Client: The target is a LytTr DNA-binding domain protein from Pediococcus claussenii: MNLKGEMGNLEILWDISSKFIKTFITIHATKRDSNLASSLQMLTDEISVVLQKNKRIKRVTLIEVERFFTENKRVLCEIDGEQFEVHKRIYELEKLLPSKLFMRTSSGEIIRINVIRNFELTGKGELRINLKNGKQTYSSRRYAQRIRRNFLK

The starting design is a 66-residue minibinder: MFKFDIDKDQGVDISPVDENGILTFSDKDGNIVTADARKMTKKEADLVYDIVVLVFDLKPTVELVE

Co-folded model of the target and the binder:
């Protein structure tokens, strides 16, 4: 995929379509900077995850991941309700993930913004995070302050 | 089927789905994103939203329920 100075990027469309099969998306961007190109590339990038049951390695795309979180000194990710181990630390993932698409909600959790239904303010200054799939999680107080500044209307 | 909630004050025009099923996002700078919206899956709609956020440099926001 080459986004540097290119418009009408059929390569991006092809890569995305091959991973999701039935739709096509065209992109005509007049901005020609490396940040956009890198972020769009990440939508098709894969990461290695480990099946917890048998330790087999699987490749998944970044856009399949709903959240990353810590559990028992390991980092896990969640894809369609199933959990896999990721051999990267949360702070490393935060640096790699597009900040416009993923939100760090605590020292141990990053959530894809598009899977969040809404927030509710708790009486203790934390945010209850309601996901579109009906599950709930919580931000820590410190991260709730950052979220309120950057992501709430 | 899917509604894209984008703040209209951020300068992105969303055209209604046309007769060929194509949904179009555009701005005054000439940036365009199109997607085939007929039978679009939930995952595909999420991808379209993420691409729109990136291409148009939008500020993502989430509703706070009071």
């Amino acid at each position: 995929m080459n986004l540097k100075g290119e418009m009408g990027n059929l390569e991006i469309l092809w890569d995305i379509s091959s991973k999701f099969i039935k739709t096509f998306i065209t992109i005509h961007a007049t901005k020609r900077d490396s940040n956009l190109a890198s972020s769009l590339q990440m939508l098709t990038d894969e990461i290695s995850v480990v099946l917890q049951k048998n330790k087999r390695i699987k490749r998944v795309t970044l856009i399949e991941v709903e959240r990353f979180f810590t559990e028992n000194k390991r980092v896990l990710c969640e894809i369609d309700g199933e959990q896999f181990e990721v051999h990267k630390r949360i702070y490393e993932l935060e640096k790699l993930l597009p900040s416009k698409l993923f939100m760090r909600t605590s020292s141990g959790e990053i959530i894809r913004i598009n899977v969040i239904r809404n927030f509710e303010l708790t009486g203790k200054g934390e945010l209850r995070i309601n996901l579109k799939n009906g599950k709930q999680t919580y931000s820590s107080r410190r991260y709730a302050q950052r979220i309120r500044r950057n992501f709430l209307k | 089927m899917f509604k894209f909630d984008i703040d209209k004050d951020q300068g992105v025009d969303i055209s209604p789905v046309d007769e060929n099923g194509i949904l179009t996002f555009s701005d005054k700078d000439g940036n365009i994103v199109t997607a085939d919206a007929r039978k679009m899956t939930k995952k595909e709609a999420d991808l379209v939203y993420d691409i729109v956020v990136l291409v148009f440099d939008l500020k993502p926001t989430v509703e706070l329920v009071e």

How does it sit?

Consultant: Its second strand pairs with the target's strand from Phe24 to His28. Its helix lays Leu47, Ile51 and Leu54 against a hydrophobic patch including target Ile25, Leu40, Leu43 and Leu101, and its tail runs along target Phe119 and Phe151. All structures and outcomes here are computed predictions of the interface, not measurements.

Client: What does p.Ala35Leu/p.Glu44Asn/p.Val48Ser/p.Leu54Arg do to the binder?

Consultant: It ranks far worse, with no reliable pose. Helix residues Val48 and Leu54 normally cover hydrophobic target side chains, so polar replacements plausibly fit badly, though no swap is isolated.

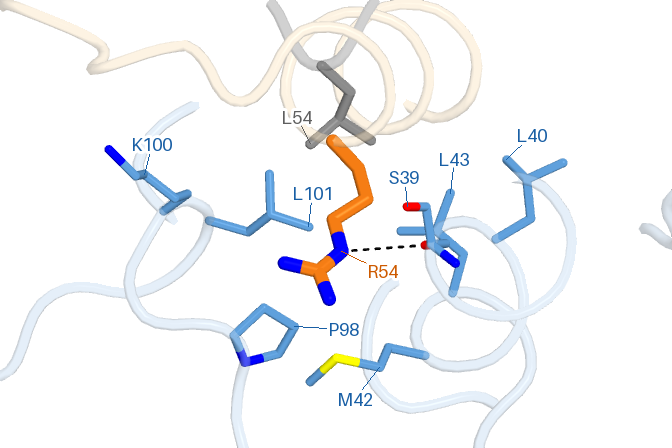
p.Leu54Arg near target Leu40, Leu43 and Leu101, with the old side chain gray, the new orange and target residues blue. Each close-up shows one of several predicted models, with close polar atoms joined by dashes; the text counts only contacts that most of the models share.

Client: And p.Asp29Glu/p.Gly30Ala/p.Ala35Asn/p.Glu63Ser?

Consultant: This step is expected to hurt. The pose shifts: the binder's strand loses its hydrogen bonds to target His28 and Thr30, while its new Asn35 bonds to target Trp14, Asp15 and Ile16. The new pairing seems a poor trade.

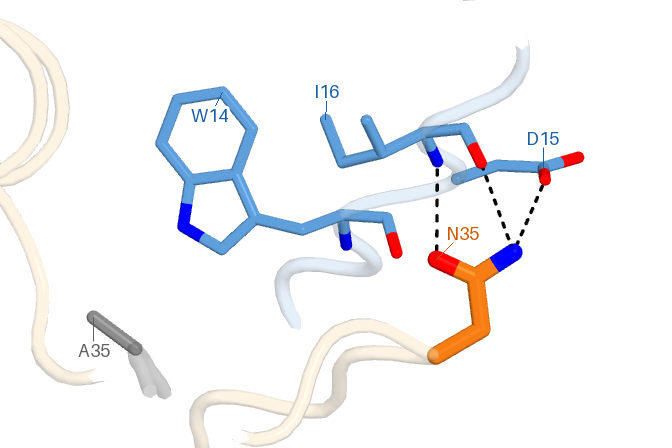
p.Ala35Asn near target Trp14, Asp15 and Ile16, with the old binder laid onto the new pose.

Client: What about p.Gly30Asn/p.Lys43Arg/p.Leu54Gly/p.Asp57Asn?

Consultant: It is predicted to diminish binding sharply, and no dependable pose emerges. Glycine removes the binder's Leu54 side chain from the hydrophobic patch and tends to loosen helices, making it a likely but unproven culprit.

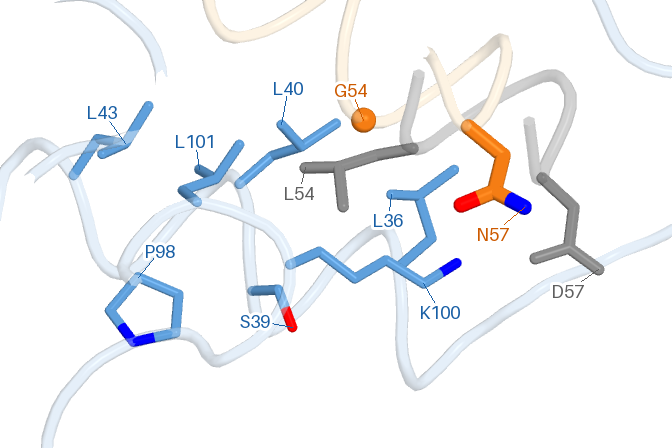
p.Leu54Gly and p.Asp57Asn near target Leu40, Leu43, Lys100 and Leu101.

Client: How does p.Val33Tyr/p.Asp46Arg/p.Leu58Phe/p.Pro60Ala fare?

Consultant: It ranks worse. The pose moves, again breaking the bonds to target His28 and Thr30. Binder Arg46 forms a salt bridge with target Glu66 but sits near the similarly charged target Arg112, and binder Phe58 only grazes target Lys100.

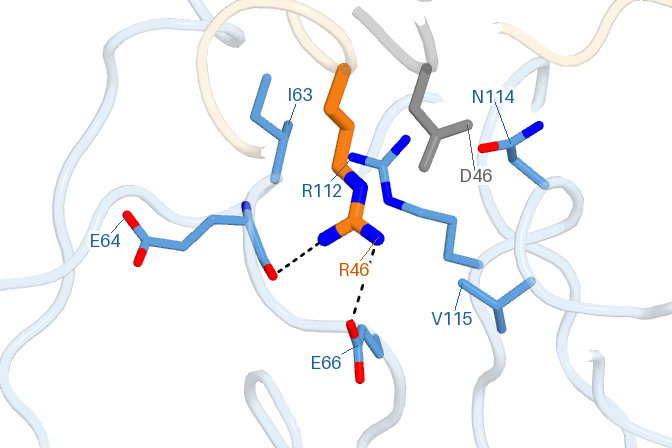
p.Asp46Arg near target Glu66, Arg112 and Asn114.

Client: And p.Phe2Pro/p.Asp50Glu/p.Pro60Glu/p.Glu63Lys?

Consultant: This is predicted to boost binding and becomes the running best. Binder Glu50 keeps the salt bridge to target Arg112, and Lys63 keeps the backbone bond to target Phe119. In the binder's loop, Glu60 retains target Ile113 but gives up proline's packing against Lys100 and Phe151, while Pro2 makes no lasting contact. These contacts don't explain the gain.

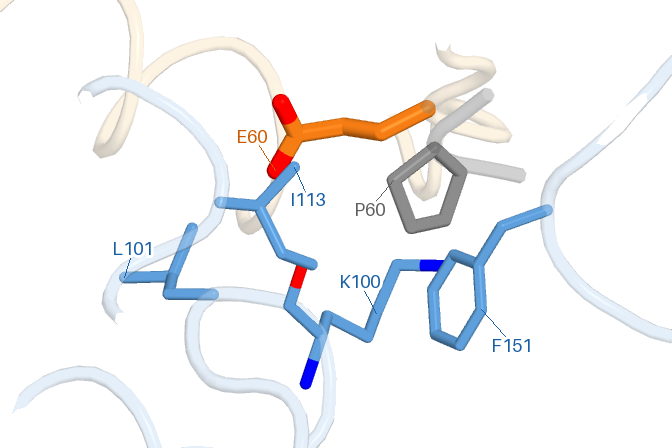
p.Pro60Glu near target Lys100, Ile113 and Phe151.

Client: From there, p.Asp29Ser/p.Asp46Thr/p.Asp57Leu/p.Leu64Tyr?

Consultant: It is predicted to be very harmful, leaving the pose uncertain. Leucine cannot keep binder Asp57's salt bridge to target Lys100, and tyrosine may crowd the tail's seat against target Phe119 and Leu152. The blame can't be divided.

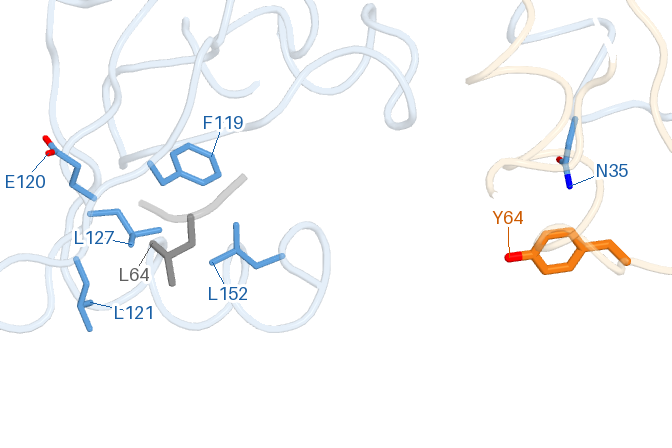
p.Leu64Tyr near target Phe119, Leu121 and Leu152, with the variant laid onto the earlier pose.

Client: What about p.Glu60Phe alone?

Consultant: It is expected to hurt, even though the ring touches target Asn114 as well as Ile113. Perhaps it is too bulky for this loop position; the contacts give no clear reason.

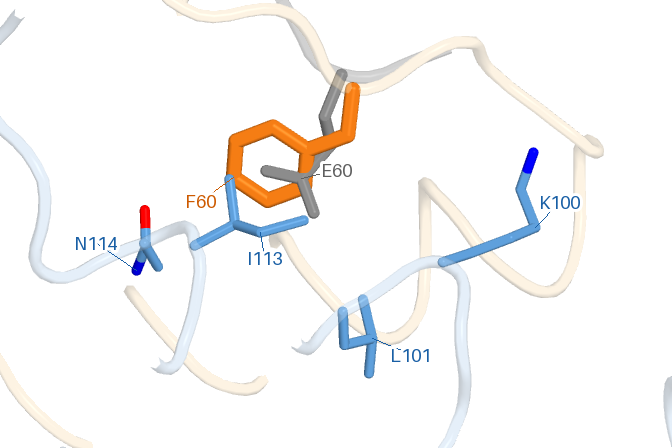
p.Glu60Phe near target Ile113 and Asn114.

Client: And p.Glu50Ala/p.Glu60Pro/p.Lys63Glu/p.Val65Glu?

Consultant: Together they are predicted to be harmless, but the running best stays. Binder Ala50 loses the bridge to target Arg112 and picks up target Leu43. The restored proline regains its packing, and binder Glu65 hydrogen-bonds to target Asn118. Gains and losses may cancel.

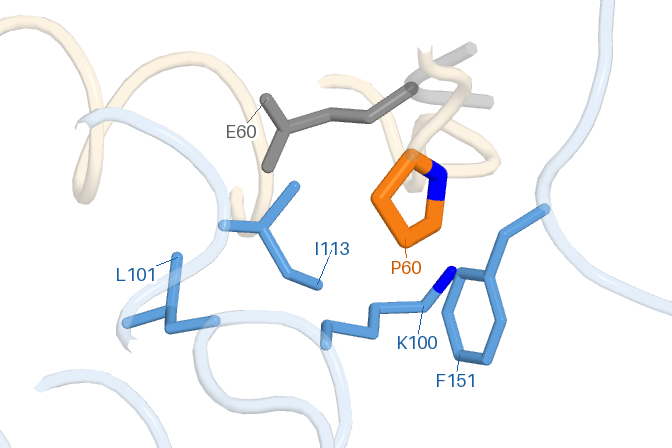
p.Glu60Pro near target Lys100, Ile113 and Phe151.

Client: What does p.Glu44Asp do?

Consultant: It ranks about the same and isn't kept. In this design neither acid holds a steady target contact from that helix position, so shortening it probably costs little.

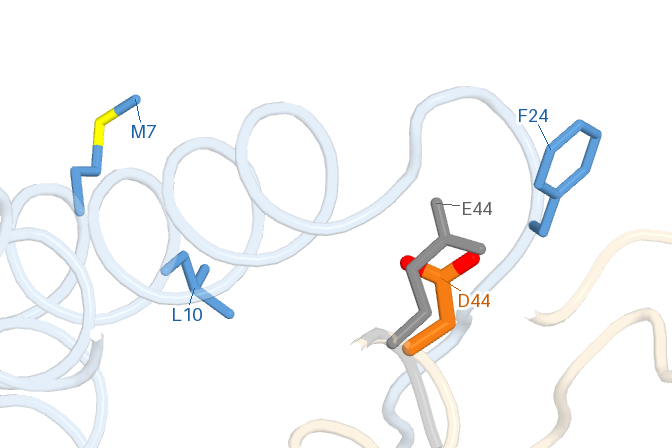
p.Glu44Asp with target Met7, Leu10 and Phe24.

Client: And p.Asn31Gln/p.Asp46Arg/p.Val55Ile/p.Val62Tyr?

Consultant: No real change is predicted, so the running best stands. Binder Ile55 extends to target Leu36 and Leu40, Arg46 reaches target Ile63, and Tyr62 bonds to the backbone of target Ile113. Possibly offsetting that, binder Gln31 loses the hydrogen bonds to target Thr30, and binder Lys63 loses its bond to target Phe119.

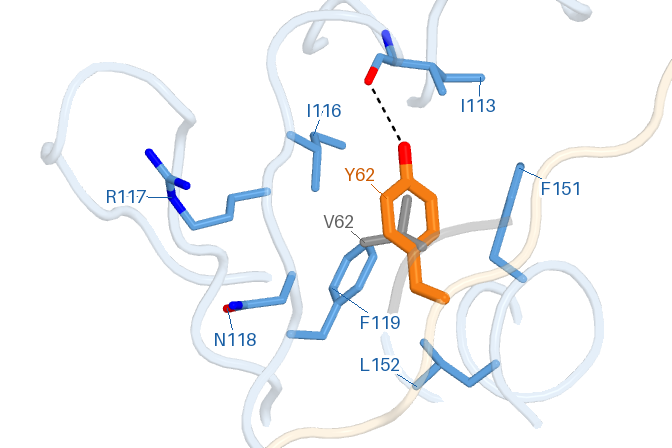
p.Val62Tyr near target Ile113, Ile116, Phe119 and Phe151.

Client: How about p.Leu47Phe?

Consultant: It is predicted to be harmless, and isn't carried forward. This helix residue already touches target Ile25 and Ile63, and the ring adds Ile16, Ile21 and Leu43. The pocket apparently accommodates it without rewarding it.

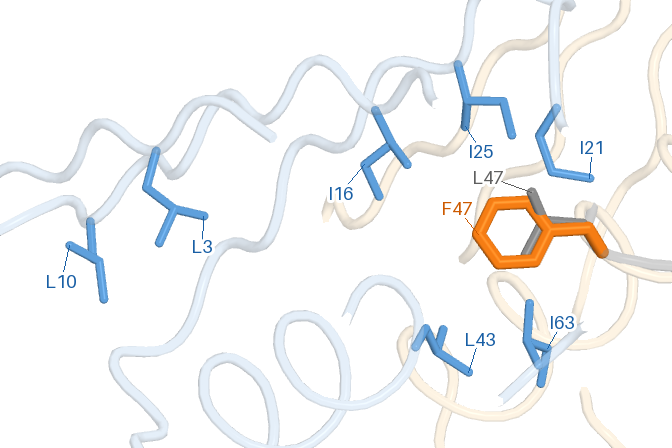
p.Leu47Phe among target Ile16, Ile21, Ile25, Leu43 and Ile63.

Client: And p.Asn31Leu/p.Glu50Ser/p.Thr61Glu/p.Val62Phe?

Consultant: That ranks worse. Binder Leu31 drops the bonds to target Thr30, Ser50 drops the bridge to target Arg112, and Glu61 leaves target Phe151. Binder Phe62 spreads onto target Ile113 and Arg117, apparently without compensating.

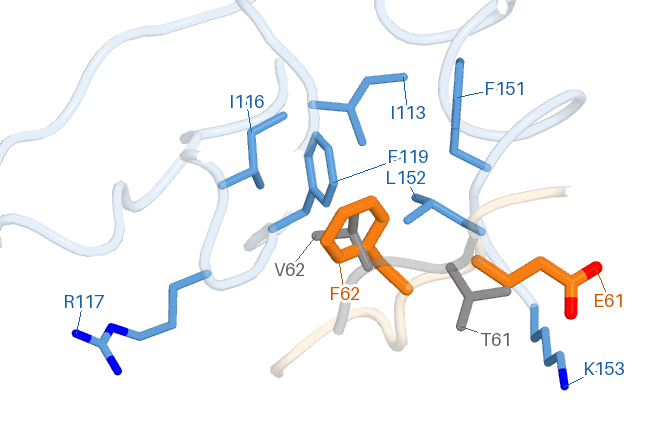
p.Val62Phe and p.Thr61Glu near target Ile113, Phe151 and Lys153.

Client: What about p.Asp57Asn by itself?

Consultant: It is expected to make little difference, and the aspartate stays. A hydrogen bond replaces the salt bridge to target Lys100, suggesting that a neutral polar partner suffices there.

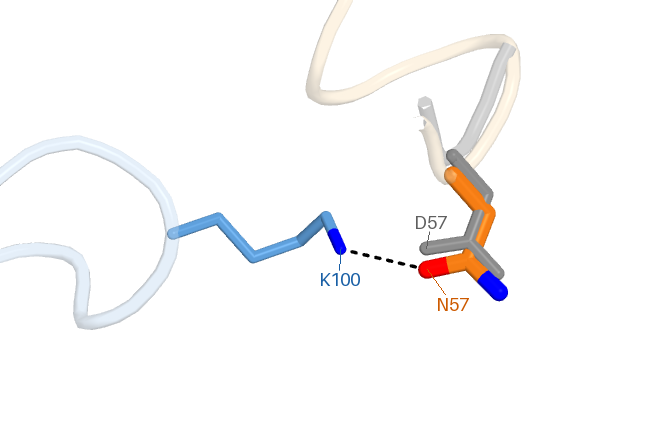
p.Asp57Asn beside target Lys100.

Client: And p.Asp46Ala?

Consultant: It ranks level with the running best, which is retained. Alanine gives up the hydrogen bond to target Asn114, so that bond seems to contribute little.

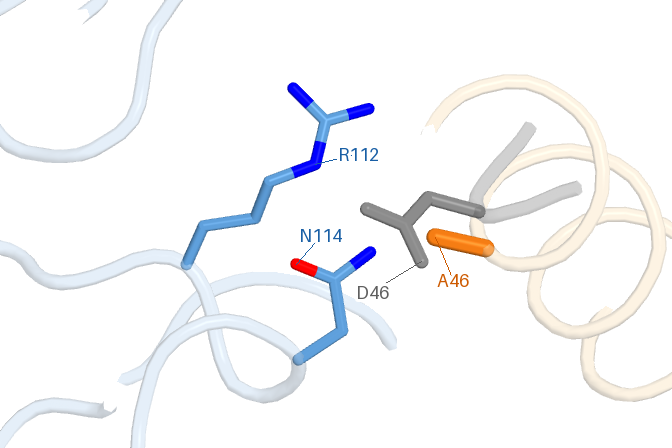
p.Asp46Ala near target Arg112 and Asn114.

Client: How does p.Ile32Leu/p.Glu50Pro/p.Ile51Val/p.Leu54Tyr fare?

Consultant: It is expected to hurt badly, and no trustworthy pose results. Proline at binder position 50 probably disrupts the helix, while the swaps at 51 and 54 reshape its hydrophobic face. Several could contribute.

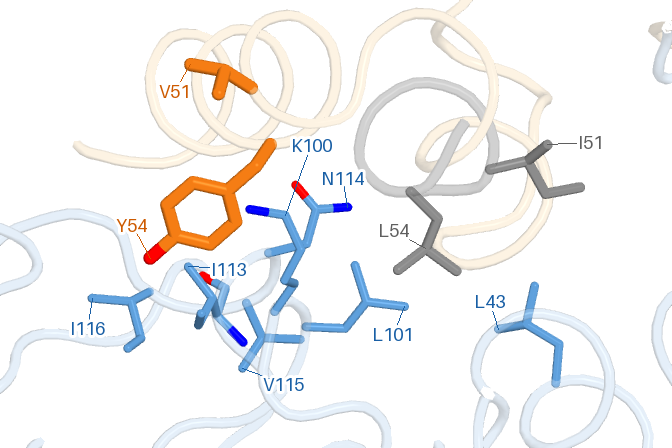
p.Leu54Tyr and p.Ile51Val near target Leu43, Leu101 and Ile113, with the variant laid onto the earlier pose.

Client: And p.Asp46Leu?

Consultant: This is predicted to be helpful and becomes the running best. The helix trades its hydrogen bond to target Asn114 for packing against target Ile63, Arg112 and Asn114. Since alanine gains nothing, the benefit probably comes from added nonpolar surface rather than from removing the acid.

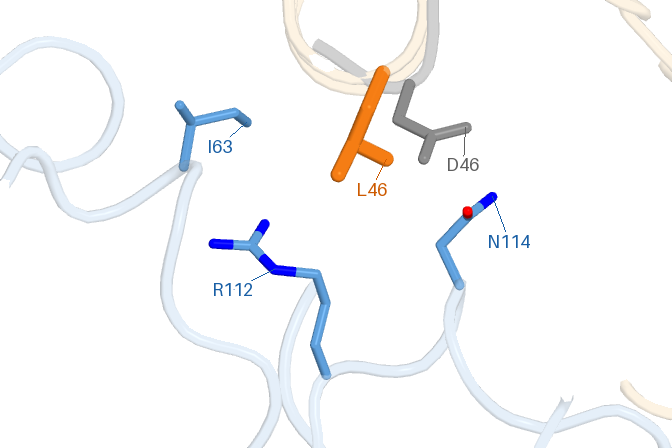
p.Asp46Leu near target Ile63, Arg112 and Asn114.

Client: On that design, p.Glu50Ser/p.Ile51Val/p.Asp57Gly/p.Lys59Asp?

Consultant: It is predicted to diminish binding. Binder Asp59 takes over the salt bridge to target Lys100, and Val51 stays on the hydrophobic patch. However, binder Ser50 loses target Arg112, and binder Leu54 slips off target Leu101, either of which might matter.

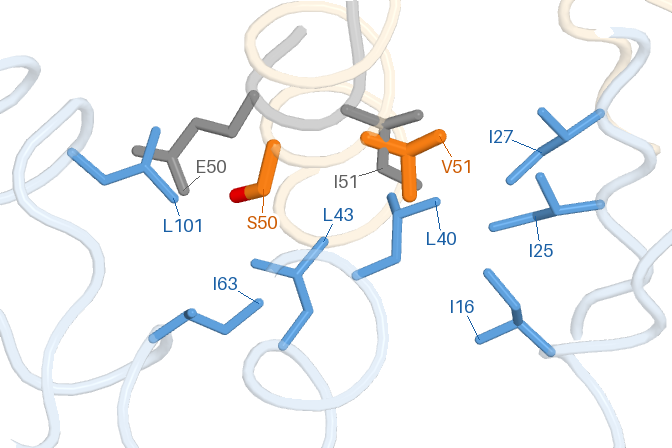
p.Ile51Val and p.Glu50Ser near target Ile25, Leu43 and Leu101.

Client: And p.Leu47Phe, now alongside Leu46?

Consultant: It ranks far worse. The ring touches the same target residues as before, but binder Leu46 loses target Ile63 and binder Glu50 loses target Leu43. The two large neighbors may compete for room, so a swap tolerated in one design can be costly in another.

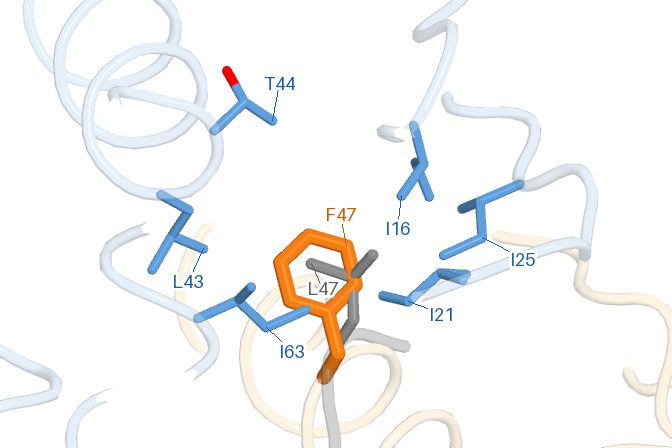
p.Leu47Phe among target Ile16, Ile21, Ile25, Leu43 and Ile63.

Client: Which design is best overall?

Consultant: The one carrying p.Phe2Pro/p.Asp46Leu/p.Asp50Glu/p.Pro60Glu/p.Glu63Lys. It ranks far better than the start, with a confidently predicted interface.

Its sequence is: MPKFDIDKDQGVDISPVDENGILTFSDKDGNIVTADARKMTKKEALLVYEIVVLVFDLKETVKLVE

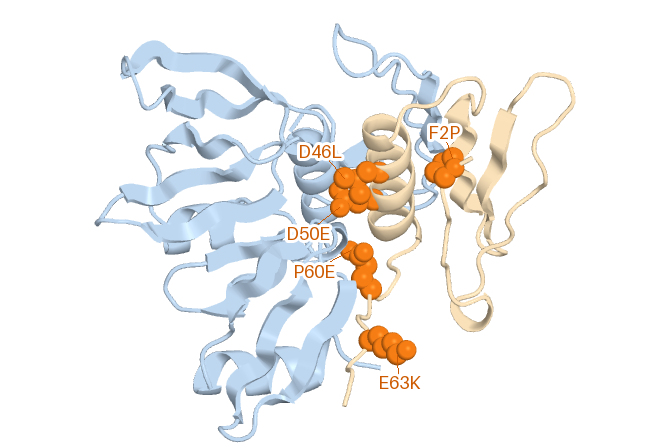
The final complex, with the target pale blue, the binder pale orange and changed side chains as orange spheres.

Client: So what does this target want from a binder?

Consultant: The predictions favor a hydrophobic helix face held between two stretches of backbone pairing. Binder residues 32 to 36 pair with target Phe24 to His28, and tail residues 62 to 65 bond to target Phe119 and Phe151. Between them, aliphatic Leu47, Val48, Ile51 and Leu54 cover the patch around target Ile25, Leu40 and Leu101, and leucine at binder position 46 extends that cover to target Ile63.

At the edges, they favor glutamate at binder position 50 facing target Arg112, though one combination does without it, and aspartate or asparagine at 57 facing target Lys100. They disfavor phenylalanine at 60, or at 47 beside Leu46. With less certainty, because those swaps come in groups, they also argue against replacing Leu54, putting proline in the helix or disturbing the strand pairing.